The binder covers a largely helical surface of its target, a dimeric dUTPase of the all-alpha NTP pyrophosphatase (MazG) superfamily from Terribacillus. Hydrophobic side chains line this surface, with polar and charged ones among them.

Target sequence: MINLVELAPKQAQLDAHIIQKRGLEGQDLLLNTMFALQVEVAELANEVRFFKHWSTDQSPRIKTHKDMGLEWKEYNPTLEEYVDCIHFLLSVGNQLGVDWKLIEVPNTPMLEIPRAFGLLMLNVSSMWGAADAYSLSRSIRMKIKAIEYLEKAADLLTEIGLLLGFTEEDITAAYNAKHKVNYERQANGY

Starting two-helix minibinder, 66 residues: MLSKKEFLEEFYKADEQFLEAFEQLIKAAKDSNSPETAKFLQEEYEAMKENLKVQRKALEEIFKRQ

All structures and binding effects here are computed, and none is measured. Each variant is built on and compared with the reference, the best design so far. Mutated residues are the binder's, and the residues they touch are the target's.

## Positions 11 and 47

Q: Is predicted binding worse or better with aspartate in place of Phe11 and glutamate in place of Ala47? Phe11 rests on Phe35, and Ala47 grazes Leu122.

A: Far worse, with no reliable binding pose. Both mutations put charge beside hydrophobic side chains, so either could be responsible.

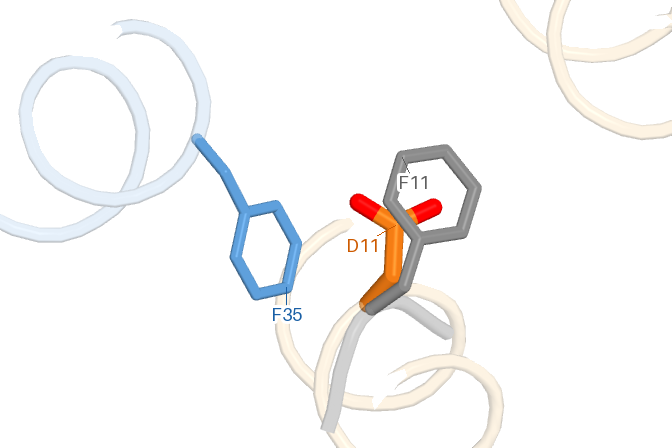
Aspartate (orange) in place of Phe11 (gray) by the target's Phe35 (blue), overlaid on the reference pose. Throughout, dashed lines are the polar contacts of just the one model drawn; the text counts only contacts that most of the models share.

## Positions 14 and 28

Q: Is the predicted effect on affinity positive, negative or null with valine in place of Ala14 and glycine in place of Ala28? Ala14 touches Phe35, while Ala28 only brushes Phe50.

A: Positive, and this variant becomes the reference. Val14 meets Gln38 and Val39, while Gly28 makes no lasting contact. Valine may fill spare room, though the two mutations are not separated.

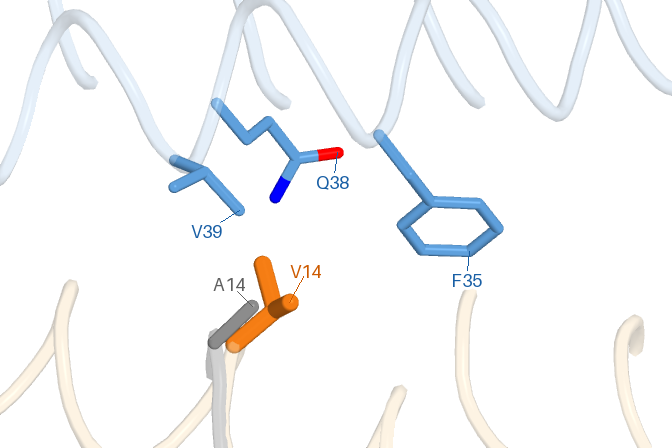
Valine in place of Ala14, with target Phe35, Gln38 and Val39.

## Position 41

Q: Leu41, on the second helix, lies against Pro114. Does tyrosine in its place strengthen the modelled hold?

A: No, it gets far weaker, and no dependable pose emerges. The larger, rigid ring probably does not fit.

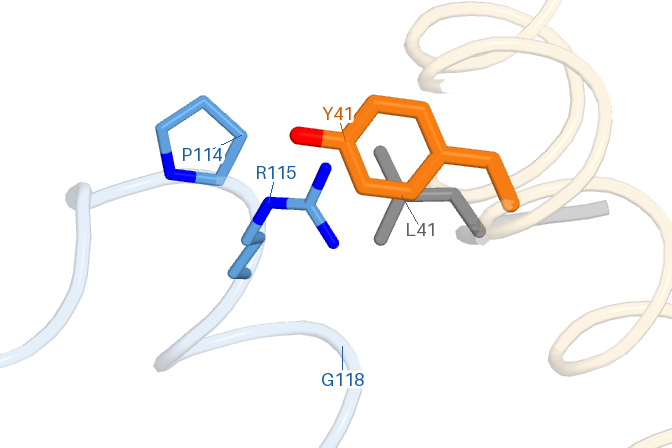
Tyrosine in place of Leu41, with target Pro114, Arg115 and Gly118.

## Positions 18 and 59

Q: Phe18 touches Gln38, Val41, Ala42, Met121 and Val124, and Leu59 touches Phe35 and Trp128. Would skipping leucine in place of Phe18 with lysine in place of Leu59 mean missing a better binder?

A: No, predicted binding declines. Leu18 keeps only Gln38 and Ala42, and Lys59 only Trp128. Reduced hydrophobic packing at either site could explain it.

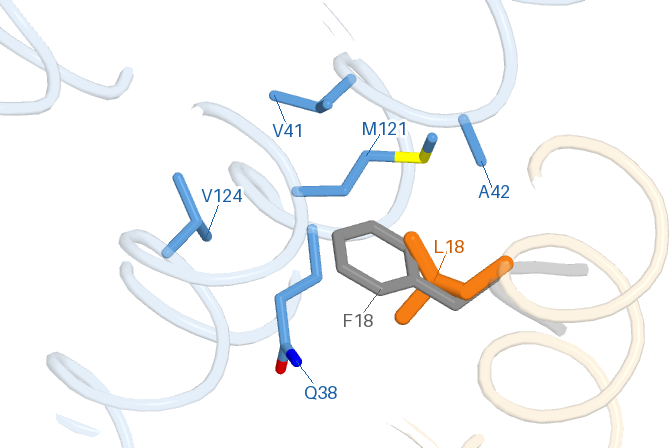
Leucine in place of Phe18, with target Gln38, Val41, Ala42, Met121 and Val124.

## Positions 37 and 48

Q: Thr37 hydrogen-bonds to Glu112 and Arg115, and Met48 sits against Met121. Should I worry about tyrosine in place of Thr37 with tryptophan in place of Met48?

A: Yes, binding is predicted to worsen greatly, leaving no trustworthy pose. Either bulky ring may crowd the interface.

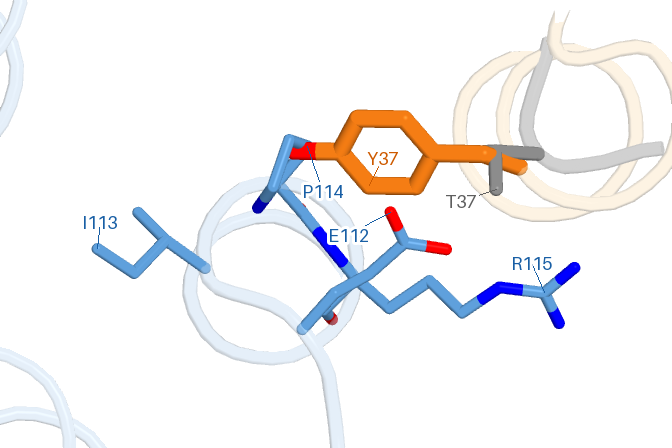
Tyrosine in place of Thr37 by target Glu112 and Arg115, overlaid on the reference pose.

## Position 55

Q: Gln55 hydrogen-bonds to Gln38 and touches Phe35 and Trp128. Is predicted binding worse or better with asparagine in its place?

A: Far better, giving a new reference. Asn55 stays against Trp128 and hydrogen-bonds to the backbone of Ser125, and the binder's Phe11 now reaches Trp128 too. The shorter amide may let the helices seat more snugly.

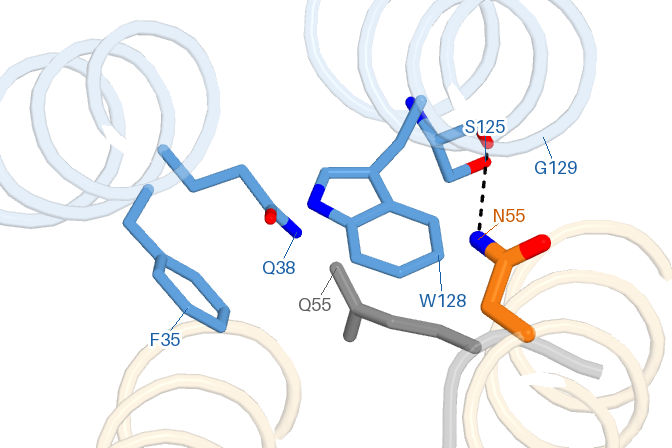
Asparagine in place of Gln55, with target Gln38, Ser125 and Trp128.

## Position 18

Q: How is affinity expected to respond to proline in place of Phe18, whose ring spans Gln38, Val41, Ala42, Met121 and Val124?

A: Very negatively, with no credible pose. Proline removes that broad contact and probably distorts the first helix.

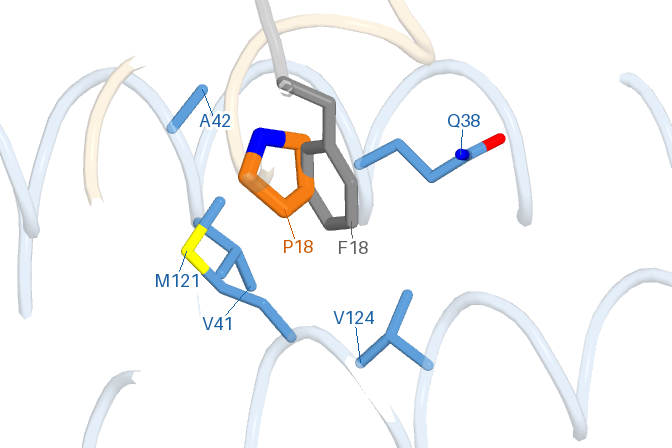
Proline in place of Phe18 by target Gln38, Val41 and Met121, overlaid on the reference pose.

## Position 55 again

Q: Asn55 bonds to the Ser125 backbone and leans on Trp128. Does threonine in its place tighten predicted binding?

A: No, it weakens it. Thr55 keeps Trp128 but loses the hydrogen bond, probably because its hydroxyl cannot reach as far as the amide.

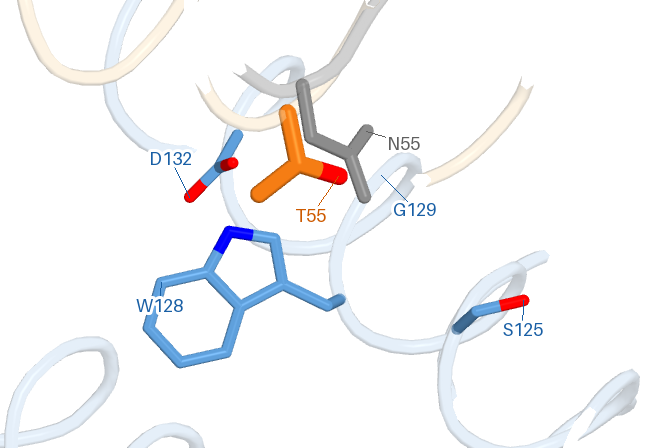
Threonine in place of Asn55, with target Ser125 and Trp128.

## Positions 21 and 37

Q: Ala21 touches Ala42, and Thr37 bonds to Glu112 and Arg115. Would passing over phenylalanine in place of Ala21 with lysine in place of Thr37 cost us a better binder?

A: No, predicted binding falls sharply. Phe21 reaches Ala45, Arg49, Phe117 and Met121, and Lys37 forms a salt bridge with Glu112. However, the binder's Leu25, Phe40 and Leu41 each lose a hydrophobic partner, suggesting that the larger side chains displace existing packing.

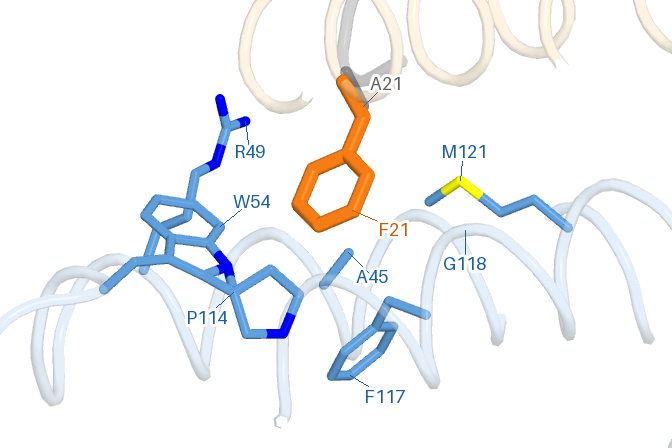
Phenylalanine in place of Ala21 by target Ala45, Arg49, Phe117 and Met121, with the reference overlaid on the new pose.

## Position 21

Q: Is proline in place of Ala21, which sits against Ala42, a cause for concern?

A: Yes, binding is predicted to be far worse. Pro21 touches Asn46 instead. Proline lacks the backbone NH that a helix needs, so strain is a likely cause.

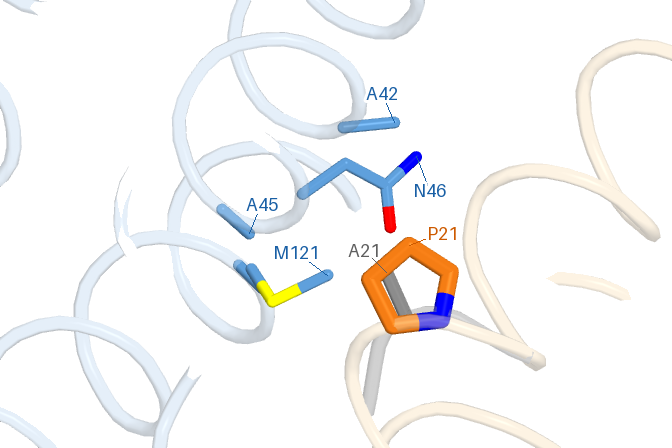
Proline in place of Ala21, with target Ala42 and Asn46.

## Positions 17 and 36

Q: Gln17 skims Val39, Ala42 and Glu43, and Glu36 skims Arg115. Is modelled binding worse or better with tryptophan in place of Gln17 and glutamine in place of Glu36?

A: Worse. Trp17 settles on Ala42, which the binder's Ala21 no longer touches, and Gln36 has no stable partner. The ring may displace a neighbour, or the lost charge near Arg115 may matter.

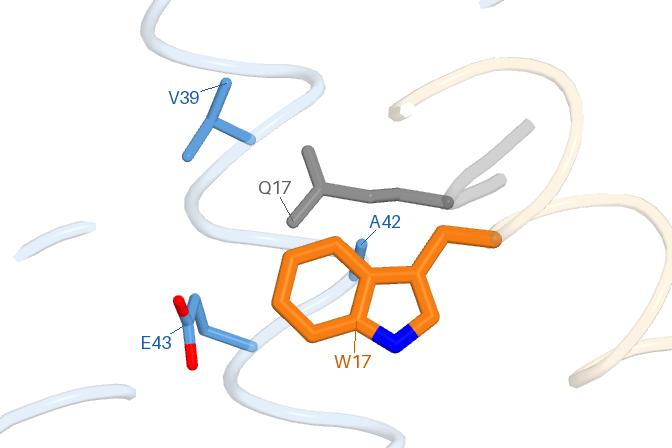
Tryptophan in place of Gln17, with target Val39, Ala42 and Glu43.

## Positions 18 and 37

Q: Phe18 covers the patch around Val41 and Met121, and Thr37 bonds to Glu112 and Arg115. What is the computed effect on affinity of methionine in place of Phe18 with isoleucine in place of Thr37?

A: Negative. Met18 retains only Met121, and Ile37 touches both of threonine's partners without hydrogen-bonding to them. Either loss could account for it.

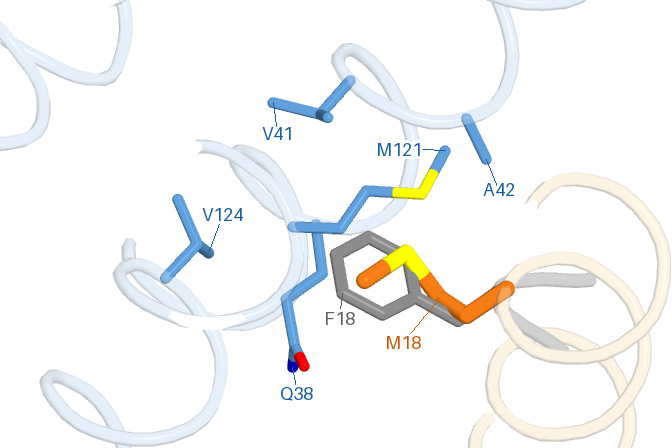
Methionine in place of Phe18, with target Gln38, Val41, Ala42, Met121 and Val124.

## Positions 14 and 18

Q: Val14 contacts Gln38 and Val39, beside Phe18's patch. Does glutamine in place of Val14 with leucine in place of Phe18 strengthen the predicted hold?

A: No, it gets weaker. Gln14 touches Phe35 and Val39, while Leu18 again gives up Val41, Met121 and Val124. That recurring loss suggests the ring matters, though glutamine may contribute.

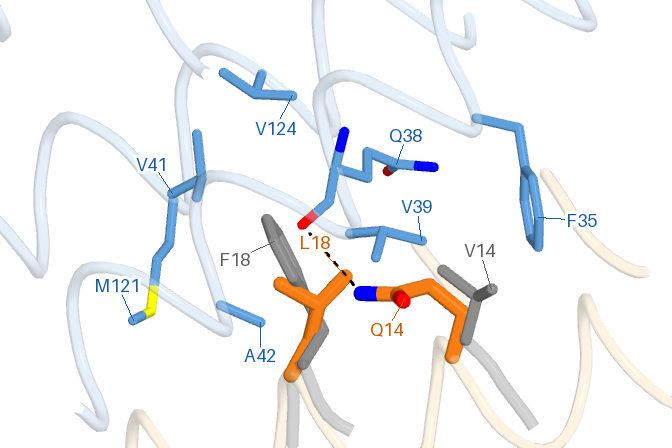
Glutamine in place of Val14 and leucine in place of Phe18, with target Phe35, Val39, Val41 and Met121.

## Position 62

Q: Ile62, near the binder's C-terminus, touches Leu136. Would leaving out methionine in its place mean missing a better binder?

A: No, predicted binding is about the same. Met62 merely grazes Asp132, so the Leu136 contact seems to count for little.

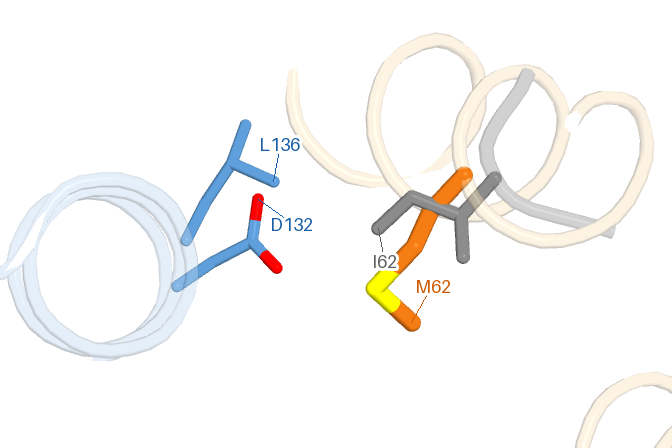
Methionine in place of Ile62, with target Asp132 and Leu136.

## Positions 21 and 44

Q: Ala21 rests on Ala42, and Glu44 lightly touches Leu119 and Leu122. Should I worry about glutamine in place of Ala21 with lysine in place of Glu44?

A: No, binding is predicted to improve, and this variant becomes the reference. Gln21 hydrogen-bonds to Asn46 and the Ala42 backbone, while Lys44 lies against both leucines, probably through its long hydrocarbon stem. Either or both may supply the gain.

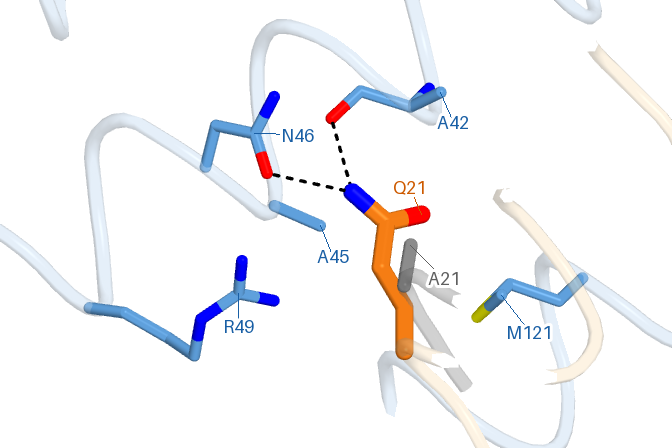
Glutamine in place of Ala21, with target Ala42 and Asn46.

## Position 62 again

Q: Ile62 now only brushes Leu31 and Asp132. Is predicted binding worse or better with arginine in its place?

A: Neither; it is about the same. Arg62 forms a salt bridge with Asp132, hydrogen-bonds to Ser135 and touches Leu136. At this edge, water may compete well enough to cancel the benefit.

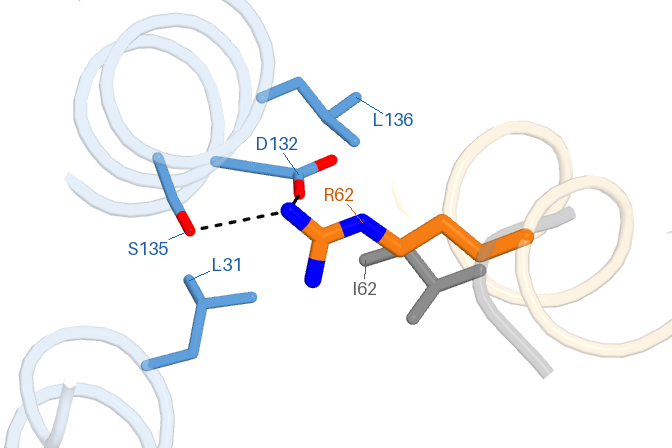
Arginine in place of Ile62, with target Asp132, Ser135 and Leu136.

## Positions 48 and 62

Q: Met48 contacts Met121 and Leu122, and Ile62 grazes Leu31 and Asp132. Is the predicted effect positive, negative or null with leucine in place of Met48 and arginine in place of Ile62?

A: Roughly null. Leu48 keeps only Leu122, and Arg62 again pairs with Asp132. Since arginine alone changes little, the similarly sized leucine appears tolerated.

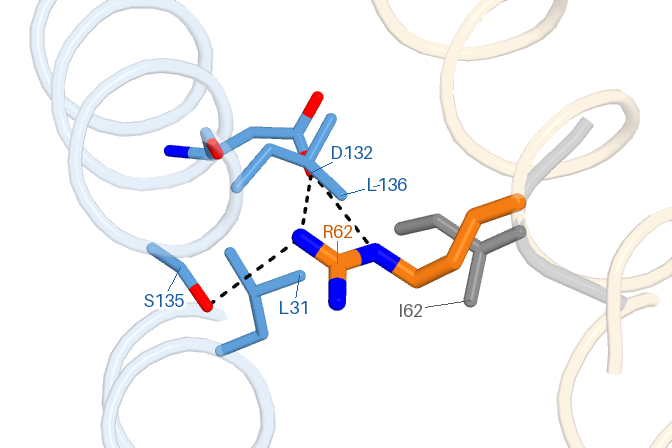
Arginine in place of Ile62, with target Leu31, Asp132, Ser135 and Leu136.

## Positions 11 and 22

Q: Phe11 touches Phe35 and Trp128, and Phe22 covers Gly118 and Met121. Does asparagine in place of Phe11 with leucine in place of Phe22 strengthen modelled binding?

A: No, it becomes far weaker, and the pose is uncertain. Losing two rings probably strips away hydrophobic packing, though their shares are unknown.

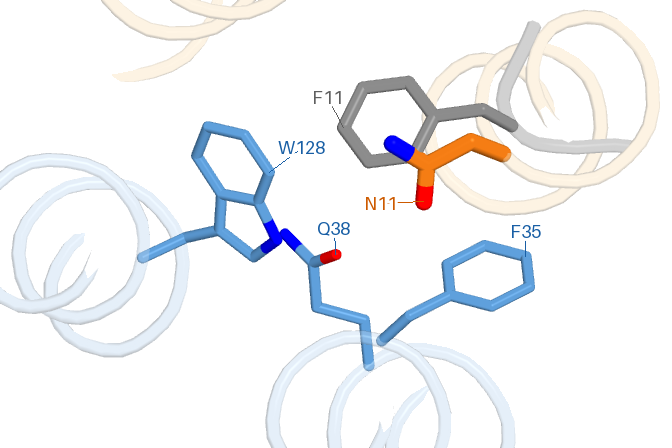
Asparagine in place of Phe11 by target Phe35 and Trp128, overlaid on the reference pose.

## What the predictions favor

The best design carries Val14, Gln21, Gly28, Lys44 and Asn55. It is predicted to bind far better than the start, with a confidently modelled interface.

Final sequence: MLSKKEFLEEFYKVDEQFLEQFEQLIKGAKDSNSPETAKFLQEKYEAMKENLKVNRKALEEIFKRQ

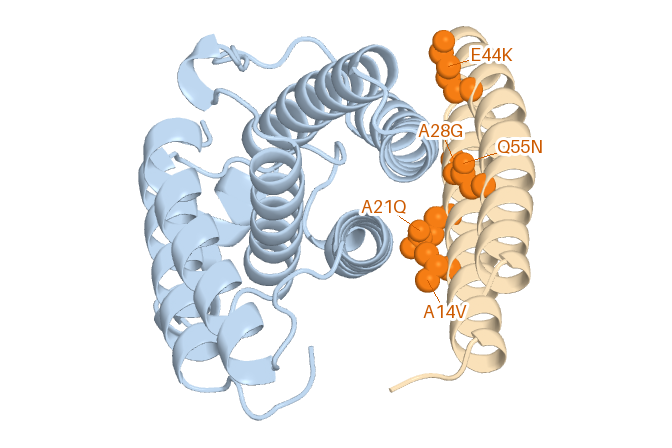
The final complex, with the target pale blue, the binder pale orange and changed side chains as orange spheres.

On the binder's first helix, the predictions favor aromatic rings at 11, against the target's Phe35 and Trp128, and at 18 and 22, around its Met121. Every variant lacking one fares worse, although most also carry another mutation. Valine at 14 and glutamine at 21 suit the target's stretch from Gln38 to Asn46, each as part of an improving pair.

On the second helix, the clearest gain is asparagine at 55, beside the target's Ser125 and Trp128. The models also favor a small hydrogen-bonding threonine at 37, leucine at 41, lysine at 44 and a medium hydrophobic side chain at 48. Position 62 tolerates several residues without benefit.

The predictions argue against proline at binder positions 18 and 21 and tyrosine at 41. From paired mutations, they also caution against polar residues at 11 and bulky rings at 17, 21, 37 and 48, where any added contact may come at the cost of packing already in place.